# Substitutions in a nanobody against the RamR helix-turn-helix domain

The site on the LuxR-type helix-turn-helix domain of RamR, a response regulator from Streptomyces coelicolor, posed a problem of mixed chemistry. Its helices and loops set leucine and valine side chains beside threonine hydroxyls and backbone polar groups. Covering nonpolar carbon is generally favorable, but burying a polar group without a hydrogen-bond partner carries a cost.

All structures and binding outcomes here were computed, and none was measured in the lab. Numbering runs sequentially along each chain and follows no antibody scheme.

Target sequence: LKGAEMPLTTRELGVLTLASQGAPIAEIAARLHLSRGTVRNYMATAVRKVGARNRVDAIRIVQSAG

Starting nanobody sequence: QVQLVESGGGLVQPGGSLRLSCAASGFTLSDYMMGWFRQDPGKEREFVAALLAGRNITAYADSVKGRFTISRDNAKNTLYLQMNNPKPEDTAVYYCARGKSLLGLGLPEDFDYWGQGTQVTVSS

Predicted complex (target, then binder):
């Protein structure tokens, strides 16, 4: 069972989308009506699910067309 | 001319399965985030699933996770939604949509082209 490329939830997709636009954690939390802690948890899970080493790597991966 | 054409809808029984297809023309499907939405009469379109451009990264609404699978066939320029173990609450018109950019929040405004929709009815 590989952990890379596991399906995202809508919340996890949303967190990655806003992060890819340059929004810091506090702004993401405000825009999604979530606590900063919840955003950090969604971010950590999304990073793992896309098979990334960290947030910067995850953003690079999801913004790649190929 | 960008065009999306859904097919494969119909009546399905509980415990069955159904595969929806979305044939894309006028663009390369894998260059865009693609999504499936559904809509009950009198309600707003509801996000079902998304597939990111160029990658096998997917996202699903909680209500369909583990039961539905989004995929694409690049050679046929066609998007699919495999619906396993459908439930009566999955009854809706299903729409295929092309994303405005590589990512989005899973909201209808993140998508710029839509198919005409295909009806799925899950018998009780």
């Amino acid at each position: 069972l590989k952990g890379a490329e596991m399906p995202l939830t809508t919340r996890e997709l949303g967190v990655l989308t806003l992060a890819s636009q340059g929004a810091p954690i506090a702004e993401i939390a405000a825009r999604l009506h979530l606590s900063r802690g919840t955003v950090r948890n969604y971010m950590a899970t999304a990073v793992r699910k896309v098979g990334a080493r960290n947030r910067v790597d995850a953003i690079r991966i999801v913004q790649s067309a190929g | 001319q960008v065009q999306l054409v859904e097919s494969g809808g119909g009546l399905v029984q509980p415990g069955g399965s159904l595969r929806l297809s979305c044939a894309a023309s006028g663009f390369t499907l894998s260059d865009y985030m693609m999504g499936w939405f559904r809509q009950d009469p009198g309600k707003e379109r509801e996000f079902v699933a998304a597939l990111l451009a160029g990658r096998n990264i997917t996202a699903y609404a909680d209500s369909v996770k583990g039961r539905f699978t989004i995929s694409r066939d690049n050679a046929k320029n066609t998007l699919y939604l495999q619906m396993n173990n459908p439930k009566p609450e999955d009854t809706a018109v299903y729409y295929c949509a092309r994303g405005k950019s590589l990512l989005g929040l899973g909201l209808p405004e993140d998508f710029d082209y839509w198919g005409q929709g295909t009806q799925v009815t899950v018998s009780s």

The starting binder met the target mainly through CDR2 and CDR3, with framework Y60 alongside. Each mutant was built from the best design so far and compared with it.

## 1. L103→P/G104→K

Predicted binding verdict, L103→P/G104→K in the binder: greatly worsened. In CDR3, L103 had rested against target T17 and V62, and the G104 backbone had hydrogen-bonded to target T17. The mutant could not be placed reliably on the target. Proline restricts a backbone and lysine lacks glycine's freedom, so either could have distorted the loop.

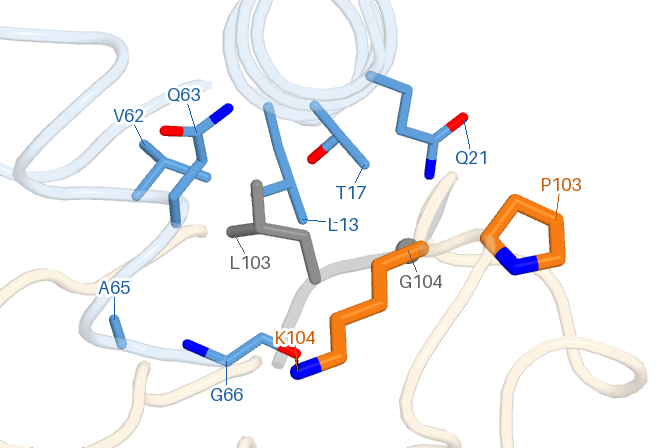
Binder L103→P/G104→K near target T17, V62 and Q63, with old side chains in gray, new ones in orange and target residues in blue. These views use one predicted model apiece and draw its polar contacts as dashes; the text counts only contacts that most of the models share.

## 2. A59→V/G106→A

The A59→V/G106→A mutant was predicted to bind more tightly than the starting design. In CDR2, A59 had touched target L8 and L13; valine kept both and also reached T9 and T10. In CDR3, G106 had grazed target L13, and alanine brushed T10 as well. Binder R55 gained a hydrogen bond to the target I61 backbone.

The added methyl groups plausibly filled spare room, though their separate effects were unresolved. Both substitutions were carried forward.

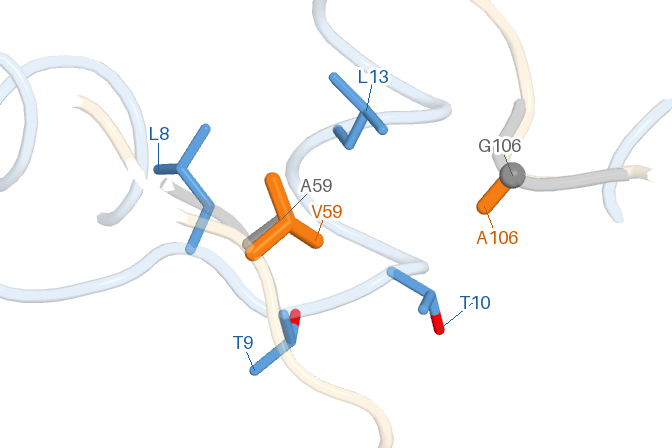
Binder A59→V/G106→A beside target L8, T9, T10 and L13.

## 3. V59→L

Against the target, V59→L made for a far worse predicted binder. Leucine still met target L8 and L13 but lost T9 and T10. Binder R55 lost its bond to the target I61 backbone, and binder L105 came off target L18. Valine branches close to the backbone, whereas leucine carries its bulk farther out, so the longer side chain may have pushed the surfaces apart. Valine stayed.

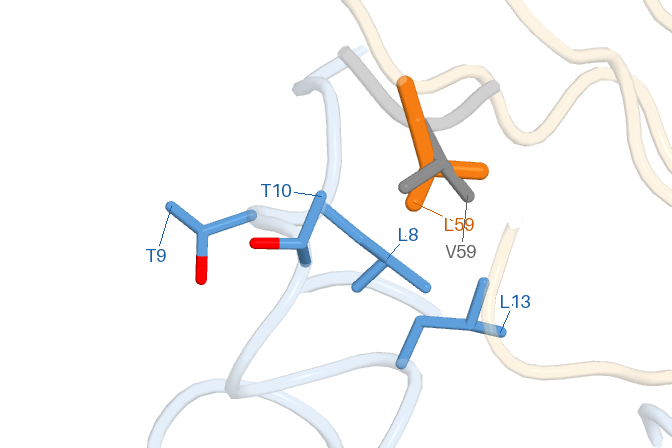
Binder V59→L beside target L8, T9, T10 and L13.

## 4. L103→R

Predicted binding verdict, L103→R in the binder: much worse. Leucine had bridged target T17 and V62. Arginine kept V62 and hydrogen-bonded to its backbone, but left T17, and the binder shifted on the target. Binder L102 lost target Q63, and binder R55 moved away from target I61's backbone and from R60. The new hydrogen bond apparently could not make up for the loss of a compact nonpolar bridge.

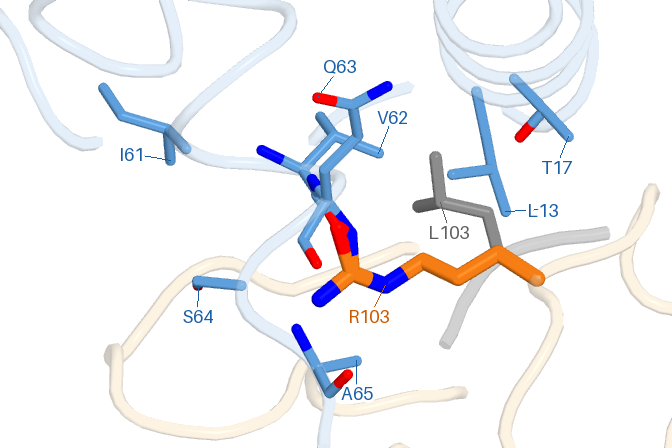
Binder L103→R among target L13, T17, V62 and Q63.

## 5. R55→S/V59→Y

The R55→S/V59→Y mutant was expected to bind far less tightly than the best design so far. R55, in CDR2, had lain against target I61 and bonded to its backbone, while sitting near the like charge of target R60. No dependable complex emerged for the mutant. Serine gave up arginine's reach, and tyrosine put a ring where even leucine had fared badly, so either could have contributed.

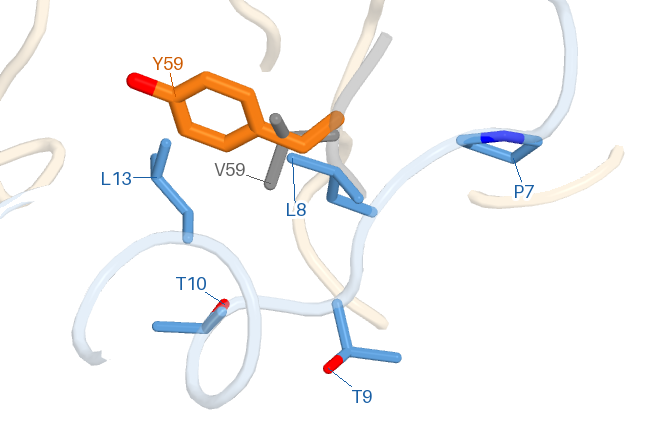
Binder V59→Y near target L8, T9, T10 and L13.

## 6. I57→F

Against the target, I57→F left predicted binding about unchanged. In CDR2, isoleucine had contacted target L8 and V50. Phenylalanine kept V50 and traded L8 for I61 and V62. Binder R55 meanwhile lost its hold on target I61, along with its unfavorable closeness to target R60. Gains and losses seemed to cancel, and isoleucine was retained.

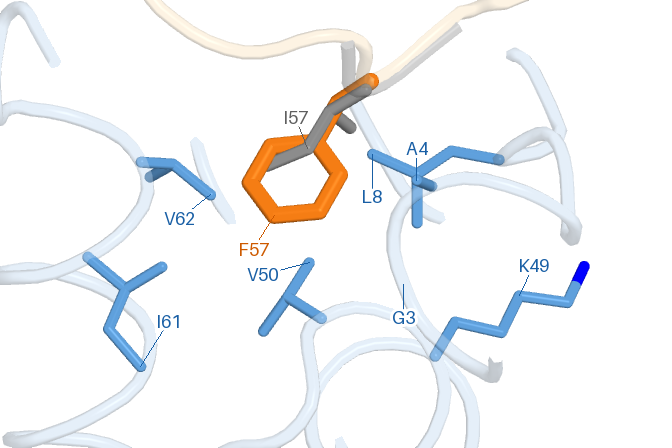
Binder I57→F among target L8, V50, I61 and V62.

## 7. L52→M/L105→R

Predicted binding verdict, L52→M/L105→R in the binder: worsened. In CDR2, L52 had leaned on target V62, but methionine touched L13 instead. In CDR3, arginine preserved the contacts of L105 with target G14, T17 and L18, while bringing a positive charge near target R31. Binder R55 also lost its bond to the target I61 backbone. Repulsion, the lost V62 contact or both could have explained the decline.

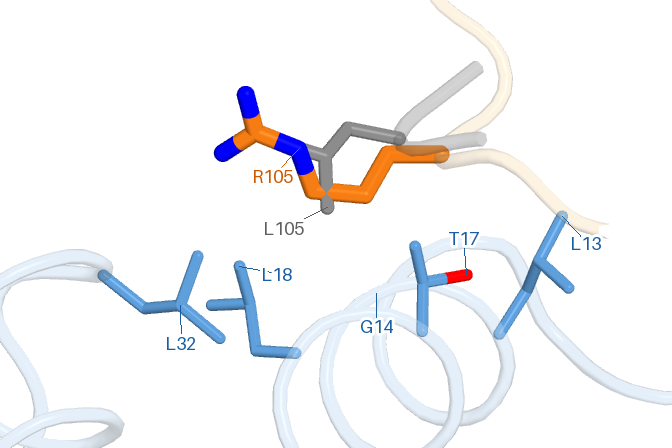
Binder L105→R against target G14, T17 and L18.

## 8. L52→P/I57→F

The L52→P/I57→F mutant was modelled as binding far more weakly than the best design so far. Proline gave up target V62 and found no lasting contact, while F57 lay against target L8, V50 and V62. Since I57→F alone had been neutral, proline was the likelier cause, perhaps through lost packing or a strained CDR2 backbone.

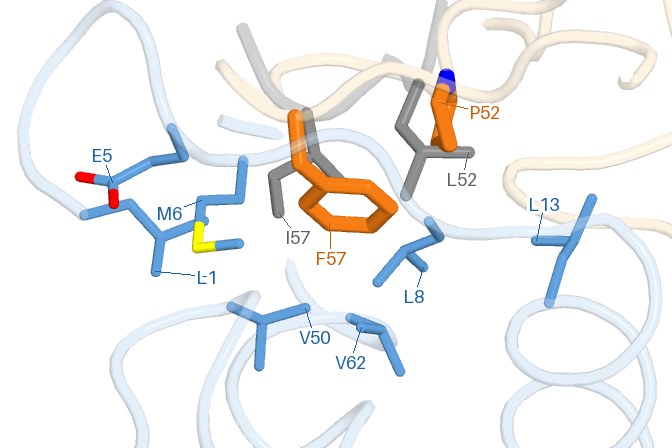
Binder L52→P/I57→F near target L8, L13, V50 and V62.

## 9. L52→Y

Against the target, L52→Y gave a much poorer predicted binder. Like methionine, tyrosine touched target L13 and lost V62. Binder R55 moved away from target R60, but any relief of repulsion was insufficient. Methionine, proline and tyrosine had all abandoned target V62, suggesting that leucine's shape suited that contact.

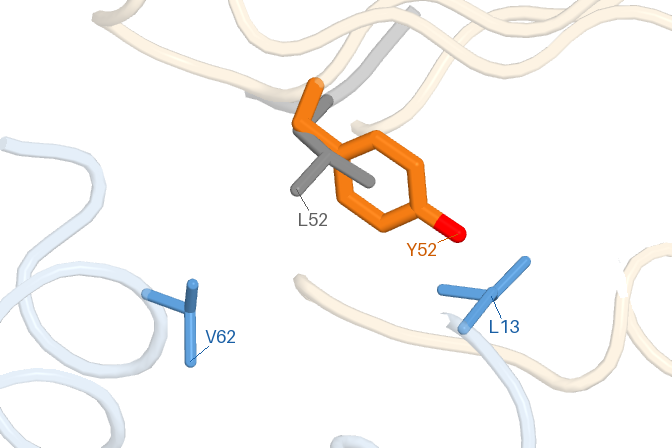
Binder L52→Y beside target L13 and V62.

## 10. V59→W/L103→N

Predicted binding verdict, V59→W/L103→N in the binder: sharply worsened. The mutant had no trustworthy bound arrangement. Tryptophan was probably too large for valine's place by target L8 and L13, and asparagine offered a short polar amide where leucine had spanned target T17 and V62. The two effects could not be separated.

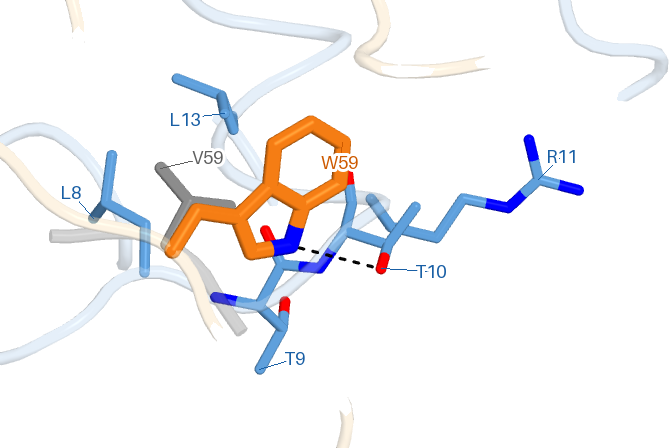
Binder V59→W near target L8, T9, T10 and L13.

## 11. T58→S/A106→G

The T58→S/A106→G mutant was predicted to bind less tightly than the best design so far. In CDR2, serine preserved the backbone-to-backbone hydrogen bond between T58 and target L8. Restoring glycine at 106 removed a light touch on target T10 and left only L13. These small contact changes did not clearly explain the decline, although glycine may have loosened CDR3. Neither substitution was kept.

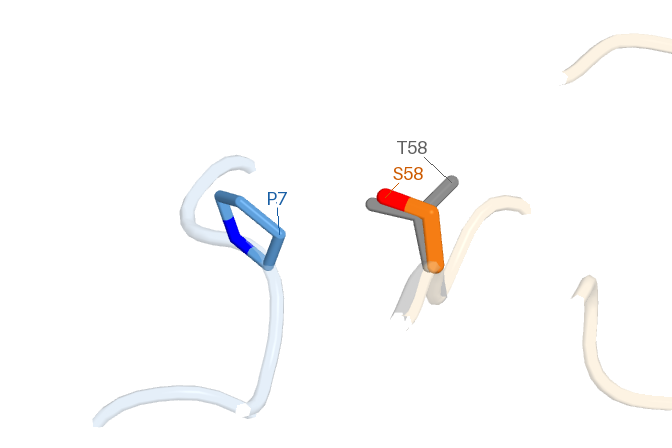
Binder T58→S beside target P7.

## 12. R55→Y/I57→W

Against the target, R55→Y/I57→W made for a far weaker predicted binder. Its position on the target was too uncertain to assign contacts. Rings had replaced both the arginine on target I61 and the isoleucine on target L8 and V50. Phenylalanine had been tolerated at 57, but tryptophan together with a nearby tyrosine may have crowded CDR2.

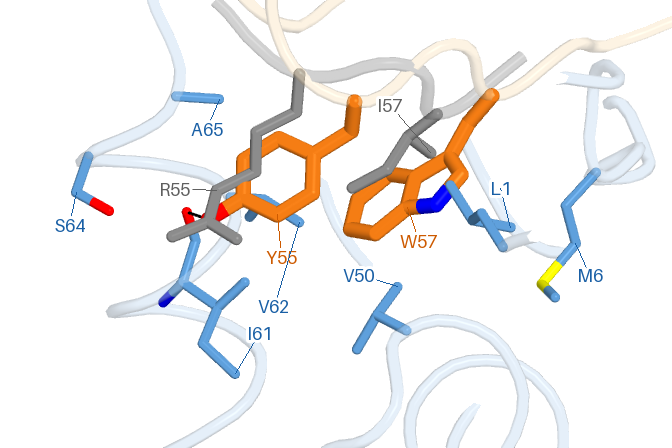
Binder R55→Y/I57→W near target V50, I61 and V62.

## 13. T58→A/V59→R

Predicted binding verdict, T58→A/V59→R in the binder: far worse. No convincing pose was found. Alanine could in principle have kept the backbone bond to target L8, whereas arginine put a long, charged side chain in valine's place against target L8 and L13. That made arginine the more plausible culprit, though it was not tested alone.

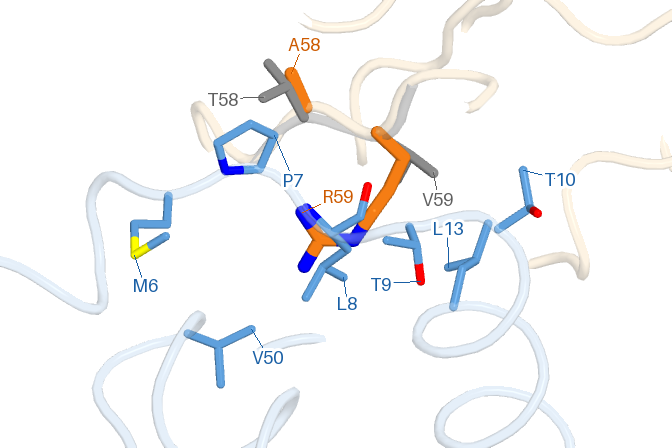
Binder T58→A/V59→R, laid onto the earlier design's pose, near target P7, L8, T10 and L13.

## 14. I57→Q/L102→K

The I57→Q/L102→K mutant was expected to bind more tightly than the best design so far. Glutamine kept isoleucine's contacts with target L8 and V50 and added a hydrogen bond to the target M6 backbone. In CDR3, lysine lay against target Q63, as leucine had. Binder R55 lost both its bond to the target I61 backbone and its proximity to target R60.

Both new side chains have a carbon stem for packing and a polar tip. Glutamine's added bond was an attractive explanation, but neither substitution was isolated. Both were carried forward.

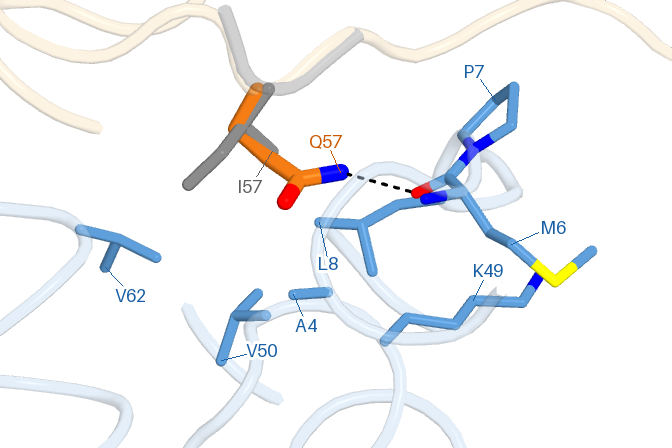
Binder I57→Q among target M6, L8 and V50.

## 15. T58→S

Against the target, T58→S made for an essentially unchanged predicted binder. The backbone bond to target L8 persisted, and threonine's methyl group appeared dispensable. This pointed toward A106→G as the cause of the decline in mutant 11, although the surrounding design had since changed. Threonine was retained.

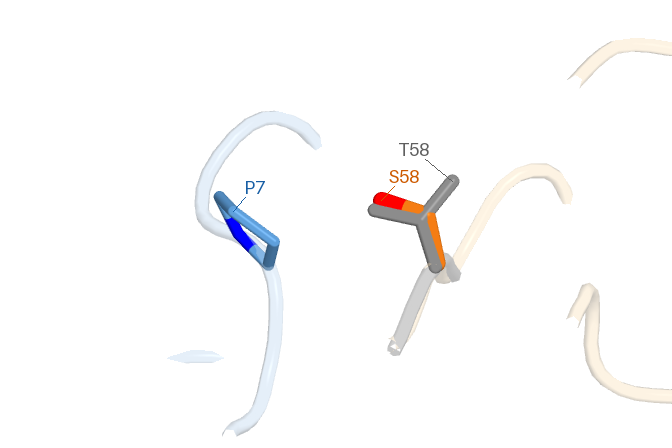
Binder T58→S next to target P7.

## 16. L52→Y/L105→Y

Predicted binding verdict, L52→Y/L105→Y in the binder: greatly worsened. L52 had covered target V62, and L105 had sat on target G14 and T17; the mutant could not be positioned with confidence. L52→Y had already been very damaging alone, so little could be inferred about tyrosine at 105.

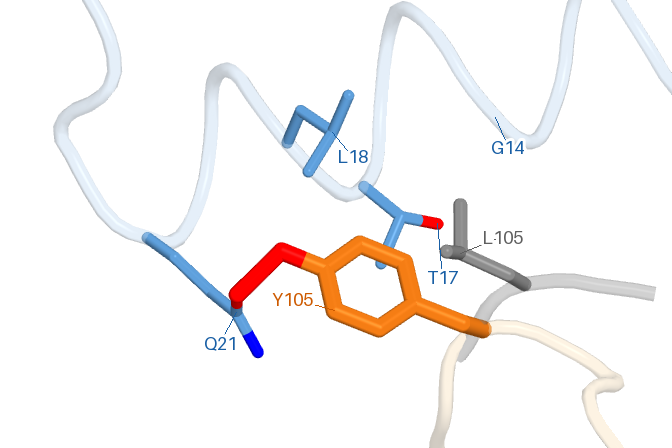
Binder L105→Y near target G14, T17, L18 and Q21.

## 17. A53→L

The A53→L mutant was predicted to bind more tightly than the best design so far. In CDR2, alanine had only skimmed target S64. Leucine settled against target Q63 and S64, and its backbone hydrogen-bonded to that of V62. Binder G54 and R55 gained bonds to the backbones of target S64 and G51, respectively. Binder L52 added target L13, while binder A106 lost target T10.

The larger side chain seemed to seat CDR2 against the target's C-terminal end, allowing the backbones to pair. The substitution was kept.

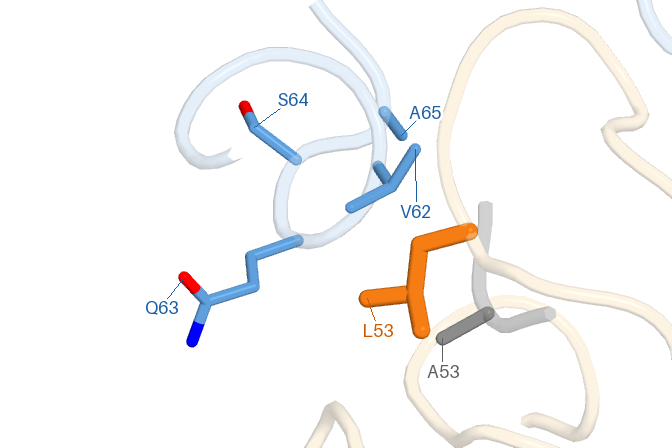
Binder A53→L beside target V62, Q63, S64 and A65.

## The final design

Mutant 17 was the best overall, combining A53→L/I57→Q/A59→V/L102→K/G106→A. Its interface was modelled with confidence, and its predicted binding was far better than that of the start.

Final nanobody sequence: QVQLVESGGGLVQPGGSLRLSCAASGFTLSDYMMGWFRQDPGKEREFVAALLLGRNQTVYADSVKGRFTISRDNAKNTLYLQMNNPKPEDTAVYYCARGKSKLGLALPEDFDYWGQGTQVTVSS

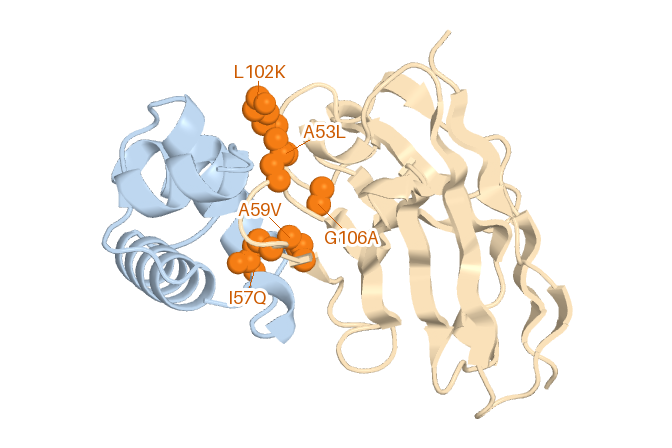
The whole final complex, with the target in pale blue, the binder in pale orange and side chains that differ from the start as orange spheres.

## What this target wants from a binder

The predictions favored a CDR2 that combined close packing with hydrogen bonds to the target's backbone. In the final model, binder L53 and G54 paired with target V62 and S64, binder R55 and N56 with target G3 and A4, and binder T58 and Y60 with target L8. Position 58 accepted serine as well as threonine, consistent with a backbone role.

The preferred nonpolar side chains were aliphatic and closely sized: leucine at binder 52 on target L13 and V62, leucine at 53 on target Q63 and S64, and valine at 59 on target L8, T10 and L13. In CDR3, the favored design kept L103 across target T17 and V62, G104 bonded to target T17, and L105 over target G14, T17 and L18, with alanine tentatively preferred at 106.

Polar side chains appeared to suit places where their stems could still pack: binder R55 on target I61, binder K102 on target Q63, and binder Q57 on target L8 and V50, with a bond to the M6 backbone.

The predictions argued most directly against leucine at binder 59, tyrosine at 52 and arginine at 103. Paired substitutions suggested, less firmly, avoiding still larger residues at 59, proline at 52 or 103, asparagine at 103, loss of R55 or G104, and a positive charge at 105 near target R31.